Designing an antibody Fv against ribosomal protein bL27

The target is large ribosomal subunit protein bL27 from Mycoplasma pneumoniae.

Target sequence: ASKKGVGSTKNGRDSHAKRLGAKKADGQMIRTGQIIYRQRGTRVYPGVNVGLGSDDTLFALSDGLVKYQKFGPKQGKTRVSVVKHKLDA

Starting design, numbered sequentially along each chain: VH: EVQLVQSGAEVKKPGASVKVSCKASGYTFTNSVMHWVRQAPGQGLEWIGGIILINGTTKYRRKFQGRVTMTADTSTSTVYMELSSLRSEDTAVYYCTRSDIFSGSSYLAYWGQGTLVTVSS VL: DVQVTQSPSSLSASVGDRVTITCRSSQSLSEDNVFNTLSWYLHKPGKAPQLLIYGVSKRASGVPDRFSGSGSGTDFTLTISSLQPEDFATYYCLQHSLLTGTFGQGTKVEIK

Predicted complex (target, then binder):
């Protein structure tokens, strides 16, 4: 049977309150390995120095500052990068 | 199958440098972090540092800062660890070991066979 | 720097004994770092270390059921429910992230 006619039963994988969404904002400092964005599917794409985990979690591949940008056709897509912080350390 | 094959044993004098290689096969080279771990005689395992192969980012344990350099050559799928200003306490077996940056979980299941570096006057 | 302390440093046990090794970290595992975790390794002289437990409690492939891991926060435990002759070795915990790590000092398990 199809669940398309009855959408009342949700399994909480879209549970916004617990685990999904941005964990670091644009311009925020981040360290290697820290989570930037939790998602299901690639609503946000990995940019420079950002990895994509097997559960679509975006994480830092370097220390730096988080930078969100629009890109792609008509700038309809979003990516996040880690850019180098120019301070010593 | 993932394999990590290290260069052979080295004998060095104090003050010299050593460069140990770790050739990887059986996976996409840039999808990993290569870590280096050593064990001196009678001592426990000691983490030295690591390198993220897709972008070259390194971090080293503070006690090795300034003496260790980790590099990679993607054309040969080889990672190098160079330790300079060698002392007798640097005598150890040096291991490379790999983790996958895309797995969602971090663990060190794959280890090289180890490279004995002996520093003696 | 994270500090990791194992206890005991060594122990003597007989085949069939239940063995418990503890690992304490100076910092809790962080929820904002997908790679910050704790794992356990077995190490015998002349061999590379062998992964036993990863993700605090998950057995690696091929590791017997007698090995289990548990813990949370800063306190973690490796348990061997019934020690076998091949289990006499040195055991290490490792707290690490994507690019950094700290081993405990090791626990040598010896035959009584």
């Amino acid at each position: 049977a199809s669940k398309k006619g009855v959408g009342s039963t949700k399994n909480g994988r879209d549970s916004h309150a617990k685990r999904l969404g941005a964990k670091k904002a644009d311009g925020q400092m981040i360290r290697t390995g820290q989570i930037i964005y939790r998602q299901r599917g690639t609503r946000v794409y990995p940019g420079v120095n950002v990895g994509l985990g097997s559960d679509d979690t975006l994480f830092a591949l370097s220390d730096g500052l988080v930078k969100y940008q629009k890109f792609g056709p008509k700038q309809g897509k979003t990516r996040v990068s880690v850019v180098k912080h120019k301070l010593d350390a | 199958e993932v394999q990590l094959v290290q260069s052979g044993a080295e004998v060095k004098k104090p003050g010299a440098s050593v460069k140990v290689s770790c050739k990887a096969s059986g996976y996409t080279f840039t999808n990993s972090v290569m870590h280096w771990v050593r064990q001196a005689p009678g001592q426990g395992l000691e983490w030295i540092g690591g390198i993220i192969l897709i972008n070259g980012t390194t971090k080293y344990r503070r006690k090795f800062q300034g003496r260790v350099t980790m590099t990679a050559d993607t054309s040969t799928s080889t990672v190098y660890m160079e330790l300079s200003s060698l002392r007798s306490e640097d005598t150890a077996v040096y291991y490379c070991t790999r983790s996958d940056i895309f797995s969602g979980s971090s663990y060190l299941a794959y280890w090289g066979q180890g490279t004995l570096v002996t520093v003696s006057s | 720097d994270v500090q990791v302390t194992q206890s005991p440093s060594s122990l003597s046990a007989s085949v069939g004994d239940r063995v418990t090794i503890t690992c304490r970290s100076s910092q809790s595992l962080s929820e904002d770092n997908v790679f910050n975790t704790l794992s356990w390794y077995l190490h015998k002289p002349g061999k590379a270390p062998q992964l036993l437990i990863y993700g605090v409690s998950k057995r690696a492939s091929g590791v017997p059921d007698r090995f289990s891991g548990s813990g949370s926060g800063t306190d973690f435990t490796l348990t061997i429910s019934s020690l076998q002759p091949e289990d006499f070795a040195t055991y290490y915990c490792l707290q690490h992230s994507l690019l950094t790590g700290t081993f405990g000092q090791g626990t040598k398990v010896e035959i009584k």

Nothing here is measured: all structures and all effects on binding are a model's predictions.

Trial 1. What does VH F102Y/G104K do? Prediction: It is expected to help, and becomes the current lead. In CDR-H3, F102 makes a backbone hydrogen bond with target S54, whereas Y102, still aromatic, rests against target L52. VH G104 only grazes target S54, and K104 finds no lasting partner. Either mutation could supply the gain.

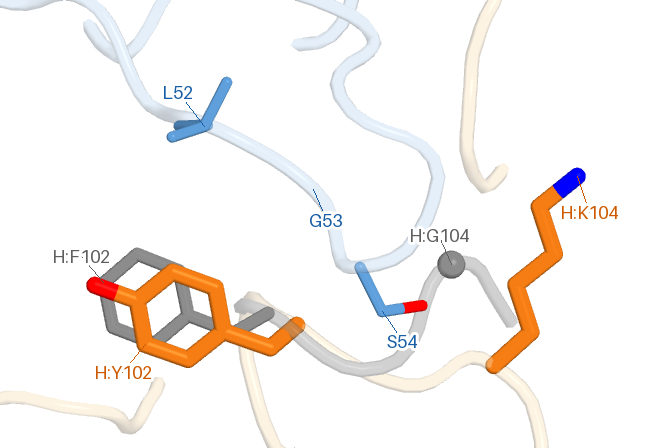
VH F102Y/G104K near target L52, G53 and S54, with old side chains gray, new ones orange and target residues blue. The close-ups each come from a single predicted structure, whose polar contacts are dashed; the text goes by what most predictions agree on, which may be fewer bonds.

Trial 2. What about VH T57N with VL T37G? Prediction: The pair is probably deleterious, and is dropped. In CDR-H2, N57 keeps threonine's hydrogen bond to the target L61 backbone, adds one to target T32 and touches target S62. VL position 37 has no stable contact either way, but VL L98 loses target F59, which may offset the additions.

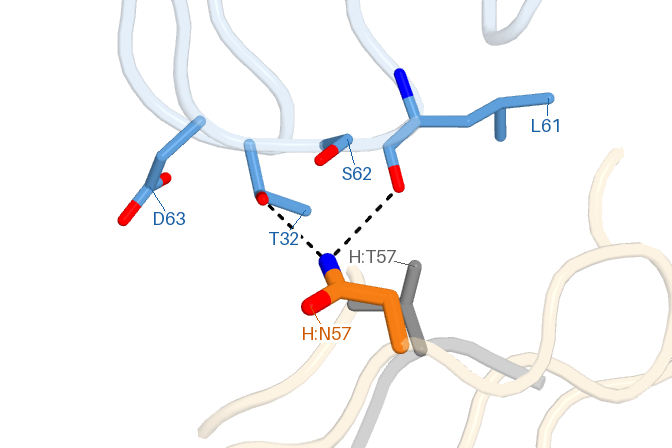
VH T57N beside target T32, L61, S62 and D63.

Trial 3. How does VL E31S/N33D fare? Prediction: It is expected to hurt, so the current lead stays. In CDR-L1, position 31 only brushes target I35 and R38 with either residue. VL N33 sits against target G33, but D33 loosens that contact, and VL V34 loses target F59. A carboxylate may suit this uncharged patch poorly.

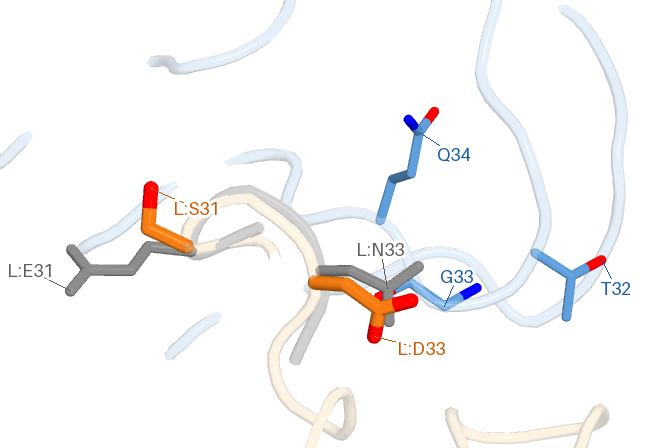
VL E31S/N33D with target T32, G33 and Q34.

Trial 4. What follows from VH T57N/I101V/S103K with VL S97G? Prediction: The set is predicted to be beneficial, and all four are carried forward. VH N57 again adds target T32 and S62, while VL N33 gains packing and a hydrogen bond with target Q34. VH V101 lightly touches target F59 and now L61; VH 103 and VL 97 stay unengaged. Given trial 2, the new N57 contacts do not guarantee a gain.

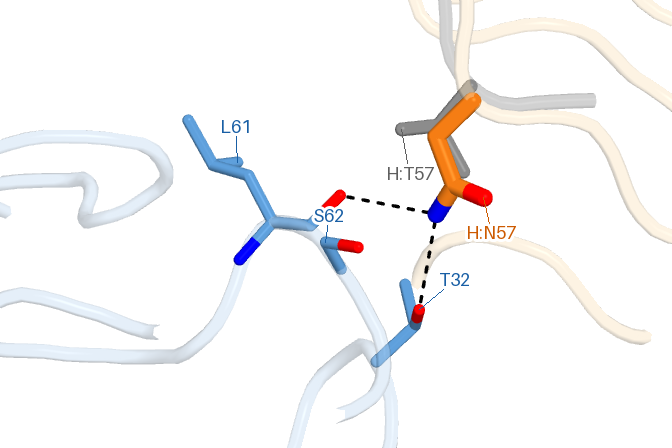
VH T57N with target T32, L61 and S62.

Trial 5. What is the effect of VH L108F with VL T37G? Prediction: It is neutral, and neither is kept. These CDR-H3 and CDR-L1 positions hold no target contact before or after. Elsewhere, VH Y102 gains a backbone bond with target S54, and VH K104 meets target D55 but nears the positive target R38, effects that may cancel.

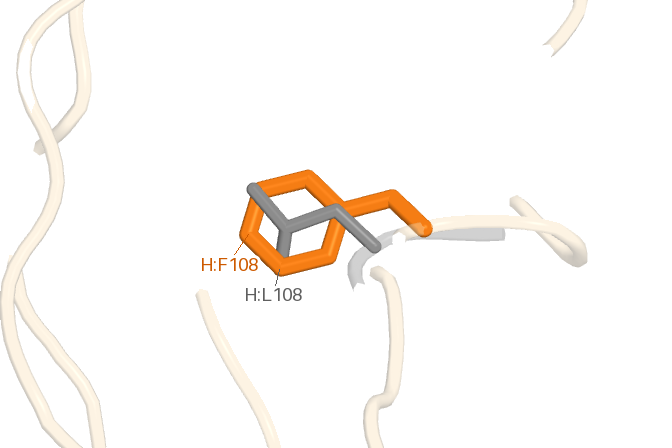
VH L108F, with no target residue close enough to draw.

Trial 6. What happens with VH N55R/Y102W and VL D32L/V34S? Prediction: They are expected to hurt greatly, and are discarded. In the current lead, VH N55 hydrogen-bonds to target N49 and the L61 backbone, VL D32 pairs backbones with target I35, and VL V34 lies against target G33 and F59. The mutant cannot be placed reliably. Crowding at VH 55 and lost hydrophobic packing at VL 34 are possible causes.

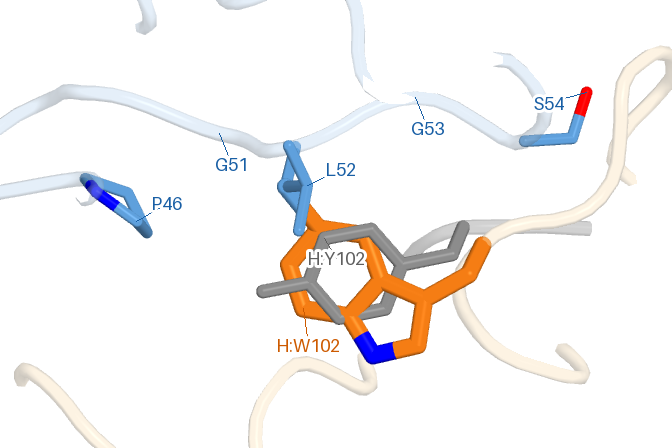
VH Y102W near target P46, G51, L52, G53 and S54, with the old binder laid onto the new pose.

Trial 7. How about VH I54W/N55V with VL D32V/V34N? Prediction: This set is strongly deleterious, and is rejected. No dependable complex emerges. VH I54, which touches target L61, becomes much bulkier, valine lacks the hydrogen-bonding amide of VH N55, and VL 34 turns polar where it met target F59. Any of these could spoil the fit.

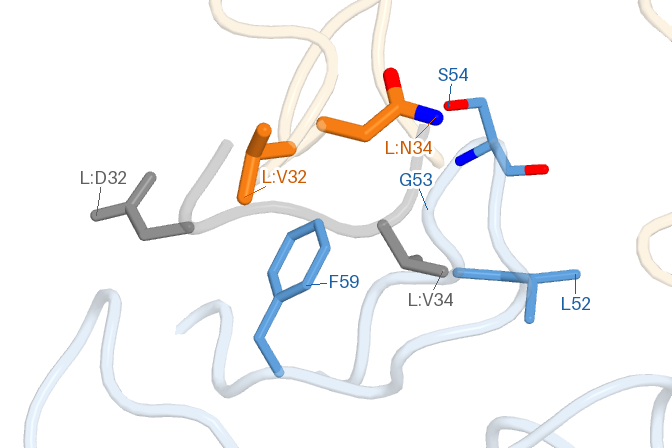
VL D32V/V34N near target L52, G53, S54 and F59, with the old binder overlaid on the new pose.

Trial 8. What does VH N55Q with VL V34A do? Prediction: Little change is expected, and the current lead stands. VH Q55 preserves the hydrogen bonds to target N49 and L61. VL A34 keeps the backbone bond with target G33 and touches target I35 and F59, although VL N33 releases target Q34. Retaining an amide and a small nonpolar side chain seems sufficient.

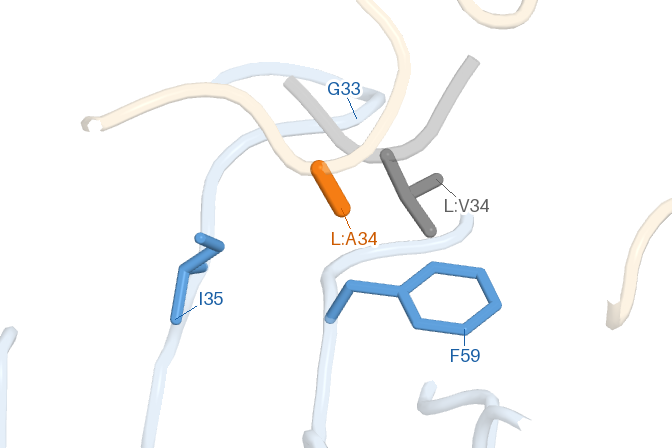
VL V34A beside target G33, I35 and F59.

Trial 9. What comes of VH I52S/N57T/Y102L with VL N33D? Prediction: It is expected to hurt badly, and is not kept. The new arrangement is uncertain. The mutations remove VH I52, which leans on target L61, and the amides of VH N57 and VL N33, which bond to target T32 and Q34. Serine may be too small and polar to cover the target leucine.

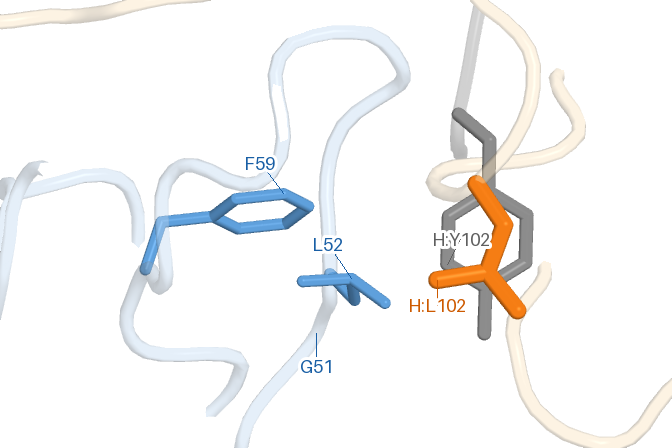
VH Y102L with target G51, L52 and F59.

Trial 10. How does VH S105T with VL H96Q fare? Prediction: The pair is predicted to be neutral, and is left behind. Neither position, in CDR-H3 and CDR-L3, engages the target before or after. VH Y102 and K104 gain contacts with target S54 and D55 while CDR-L1 loses bonds to target G33 and Q34, perhaps an even trade.

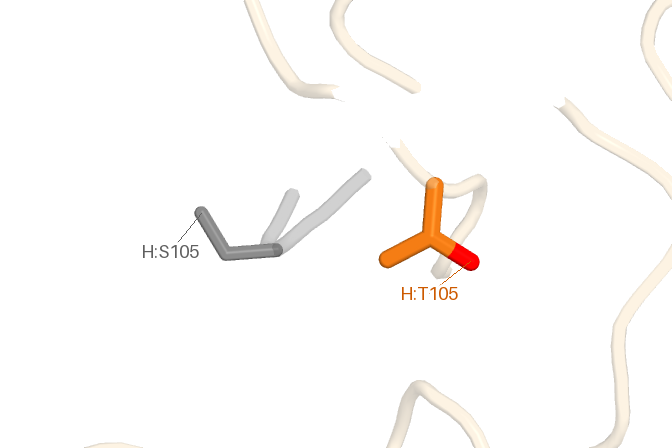
VH S105T, with the old binder laid onto the new pose and no target residue near enough to draw.

Trial 11. What about VH I52D/Y102L/K103T/K104L? Prediction: A large deleterious effect is predicted, so the current lead remains. The model finds no convincing placement. The three CDR-H3 residues touch the target little or not at all beforehand, whereas VH I52 contacts target L61. A charge against that leucine is a plausible cost, though it is not tested alone.

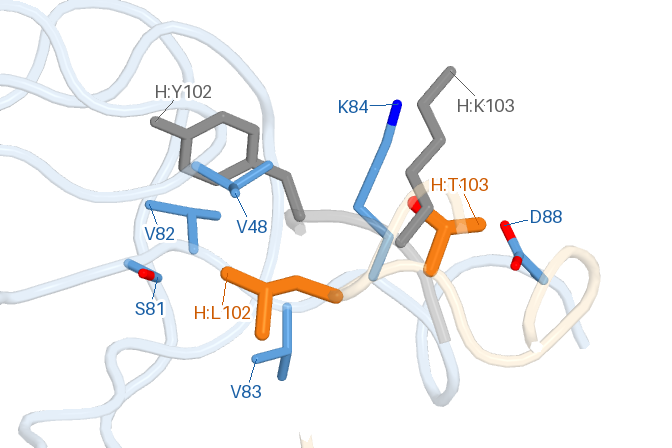
VH Y102L/K103T near target V48, S81, V82, V83, K84 and D88, with the old binder overlaid on the new pose.

Trial 12. What results from VH N55I/N57Q/K59Y with VL N33R? Prediction: These are expected to hurt severely, and are dropped. The new contacts cannot be trusted. The set alters the CDR-H2 residues that hydrogen-bond to target N49, T32 and L61, removes the VH K59 salt bridge to target D63, and enlarges VL 33 beside target G33. Disruption of those hydrogen bonds may contribute.

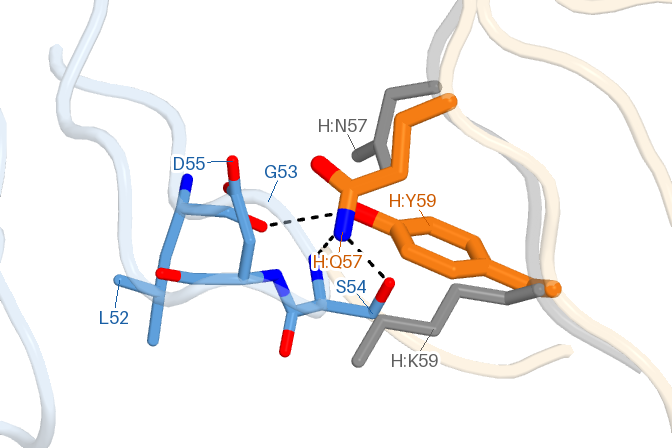
VH N57Q/K59Y near target L52, G53, S54 and D55, with the old binder laid onto the new pose.

Trial 13. What do VH V101I/L108F and VL T37G/H96Q do? Prediction: Together they are neutral, and are not adopted. VH 101 skims target F59 as either valine or isoleucine, and the other three positions stay out of steady contact. VL E31 gains a salt bridge to target K10, with no evident net benefit.

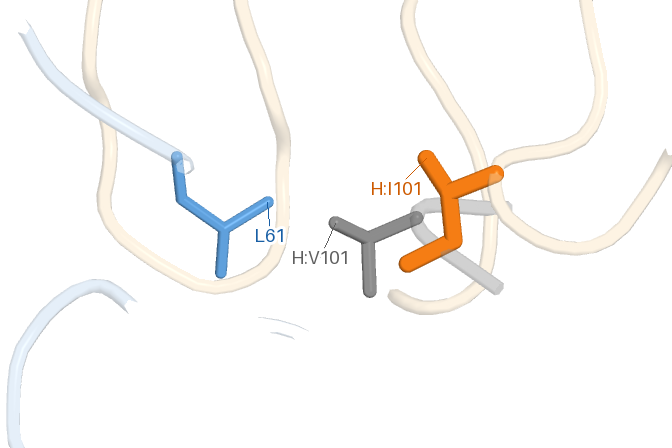
VH V101I beside target L61.

Trial 14. How does VH Y102M with VL D32F/N33L/L99N fare? Prediction: It is expected neither to help nor to hurt, and the current lead stays. VH M102 packs and hydrogen-bonds with target S54. VL F32 retains the bond with target I35, plausibly because it uses only backbone atoms. VL L33 still touches target Q34 without the hydrogen bond, and VL N99 loosens from target T32. The VH K59 salt bridge disappears, suggesting it is dispensable.

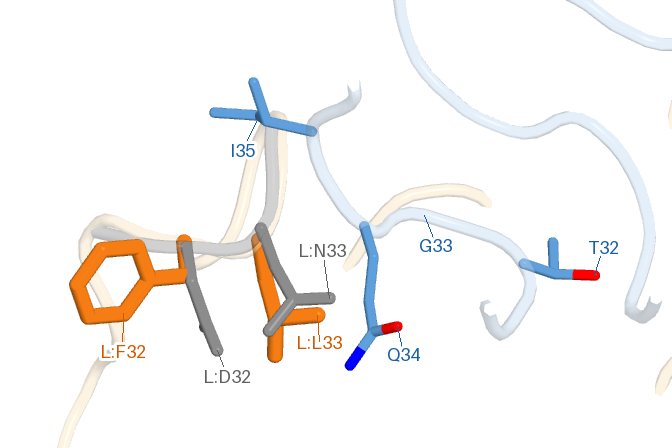
VL D32F/N33L with target T32, G33, Q34 and I35.

Trial 15. What happens with VH N57W/Y102I and VL D32L/N33L? Prediction: The combination is strongly deleterious, and is discarded. No reliable structure is obtained. Since trial 14 tolerates hydrophobic residues at VL 32 and 33, suspicion falls more on VH. Tryptophan may not fit where N57 meets target T32, L61 and S62, or the branched I102 may distort CDR-H3.

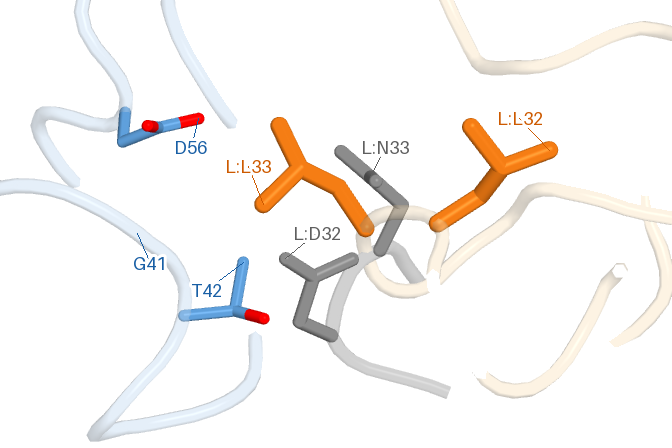
VL D32L/N33L near target G41, T42 and D56, with the old binder overlaid on the new pose.

Trial 16. What about VH N55L/N57E/Y102L with VL N33D? Prediction: It is expected to hurt substantially, and is rejected. The binder's position is left unresolved. Leucine cannot make the side-chain hydrogen bonds of VH N55, and glutamate at VH 57 could be repelled by target D63. The other two mutations also appear in earlier unfavorable sets, so the cause is unclear.

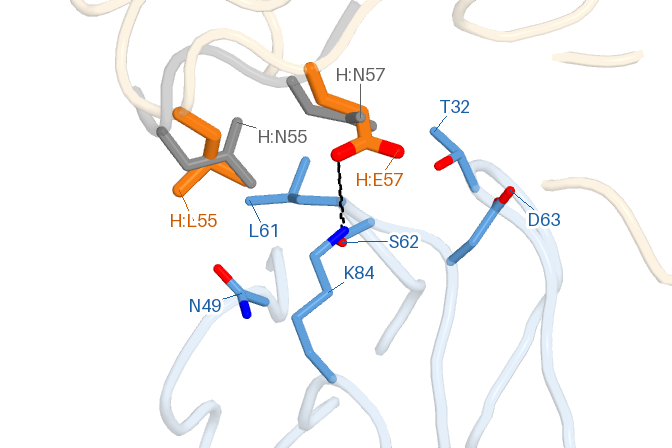
VH N55L/N57E with target T32, N49, L61, S62, D63 and K84.

Trial 17. What is the effect of VH I52Y with VL D32S? Prediction: The pair is highly deleterious, and is not kept. The complex is again too uncertain to read. VL 32 bonds to target I35 through its backbone and accepts phenylalanine in trial 14, so the likelier problem is a bulky tyrosine where VH I52 fits against target L61.

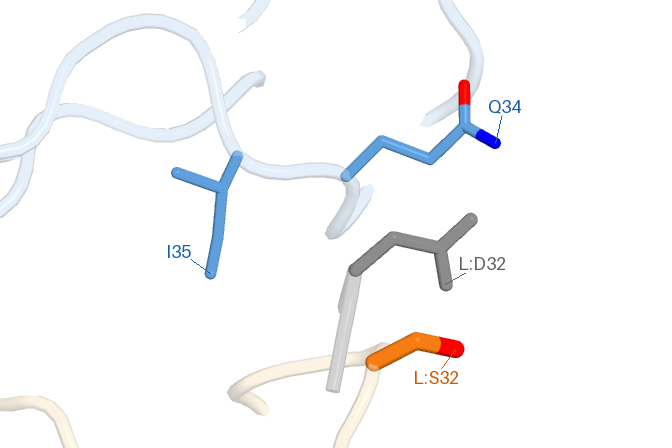
VL D32S beside target Q34 and I35.

Trial 18. What follows from VH L53I/K59N/L108F with VL H96Q? Prediction: The set is expected to help, and joins the current lead. VH N59 gives up the salt bridge to target D63, and none of the new residues holds a target contact. Elsewhere, VH Y102 pairs backbones with target S54 and VH K104 forms a salt bridge with target D55, while CDR-L1 loses bonds to target G33 and Q34. The benefit seems indirect. VH L108F and VL H96Q occur in neutral trials, which points to VH L53I or K59N without isolating either.

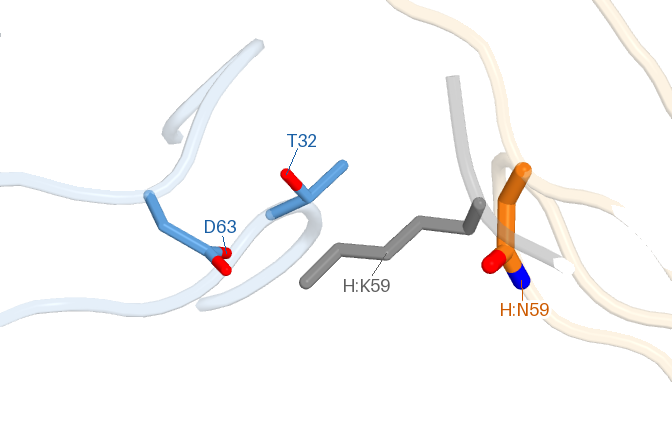
VH K59N with target T32 and D63.

Trial 19. How does VH Y102L with VL L98F fare? Prediction: It is expected to hurt greatly, and is dropped. VH L102 keeps the backbone bond with target S54, and VL F98 extends its packing from target T32 and G33 to F59 and L61. However, VH I52 loses target L61, VH N57 its bond to target T32, and VH V101 its contact with target F59. The larger CDR-L3 ring may displace VH, though every set containing Y102L also fares very poorly.

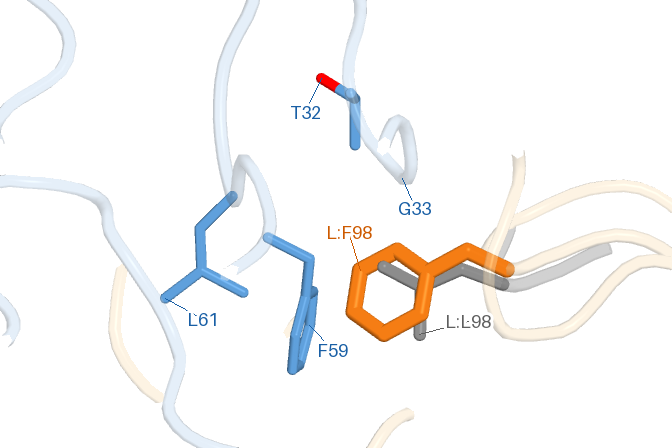
VL L98F near target T32, G33, F59 and L61, with the old binder laid onto the new pose.

The best design comes from trial 18 and carries VH L53I/T57N/K59N/I101V/F102Y/S103K/G104K/L108F with VL H96Q/S97G. It is predicted to be far better than the start, with moderate confidence in its interface.

Final design: VH: EVQLVQSGAEVKKPGASVKVSCKASGYTFTNSVMHWVRQAPGQGLEWIGGIIIINGNTNYRRKFQGRVTMTADTSTSTVYMELSSLRSEDTAVYYCTRSDVYKKSSYFAYWGQGTLVTVSS VL: DVQVTQSPSSLSASVGDRVTITCRSSQSLSEDNVFNTLSWYLHKPGKAPQLLIYGVSKRASGVPDRFSGSGSGTDFTLTISSLQPEDFATYYCLQQGLLTGTFGQGTKVEIK

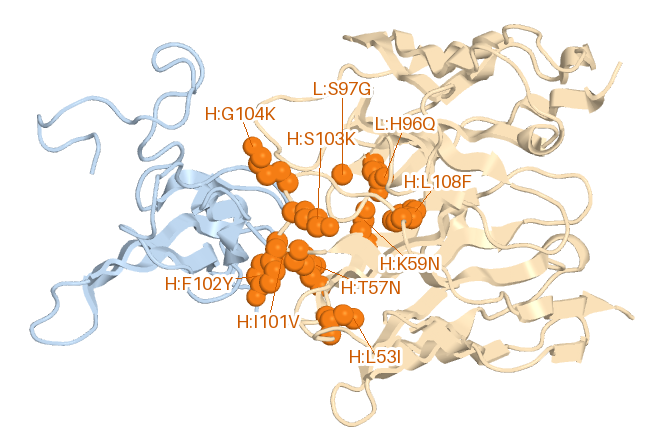
The whole final complex, with the target pale blue, the binder pale orange and side chains that differ from the start as orange spheres.

The predictions favor a binder that covers target I35, F59 and L61 with closely fitting nonpolar side chains: VH I52 on L61, VH V101 and VL F35 on F59, and valine or alanine at VL 34 on I35 and F59. Alongside them, VL N33, L98 and L99 cover target T32 and G33. Amides suit the polar edge, with asparagine or glutamine at VH 55 and asparagine at VH 57 bonding to target N49, T32 and the L61 backbone. VL 32 and VH 102 bond through their backbones and accept some substitutions. The best design has tyrosine at VH 102 and a lysine at VH 104 that reaches target D55, and it does without a salt bridge to target D63.

The predictions disfavor replacing VH I52, losing the amide at VH 55, bulky or acidic residues at VH 57, leucine at VH 102, charge at VL 33, polarity at VL 34 and phenylalanine at VL 98. Each of these cautions is inferred from mutations made in combination.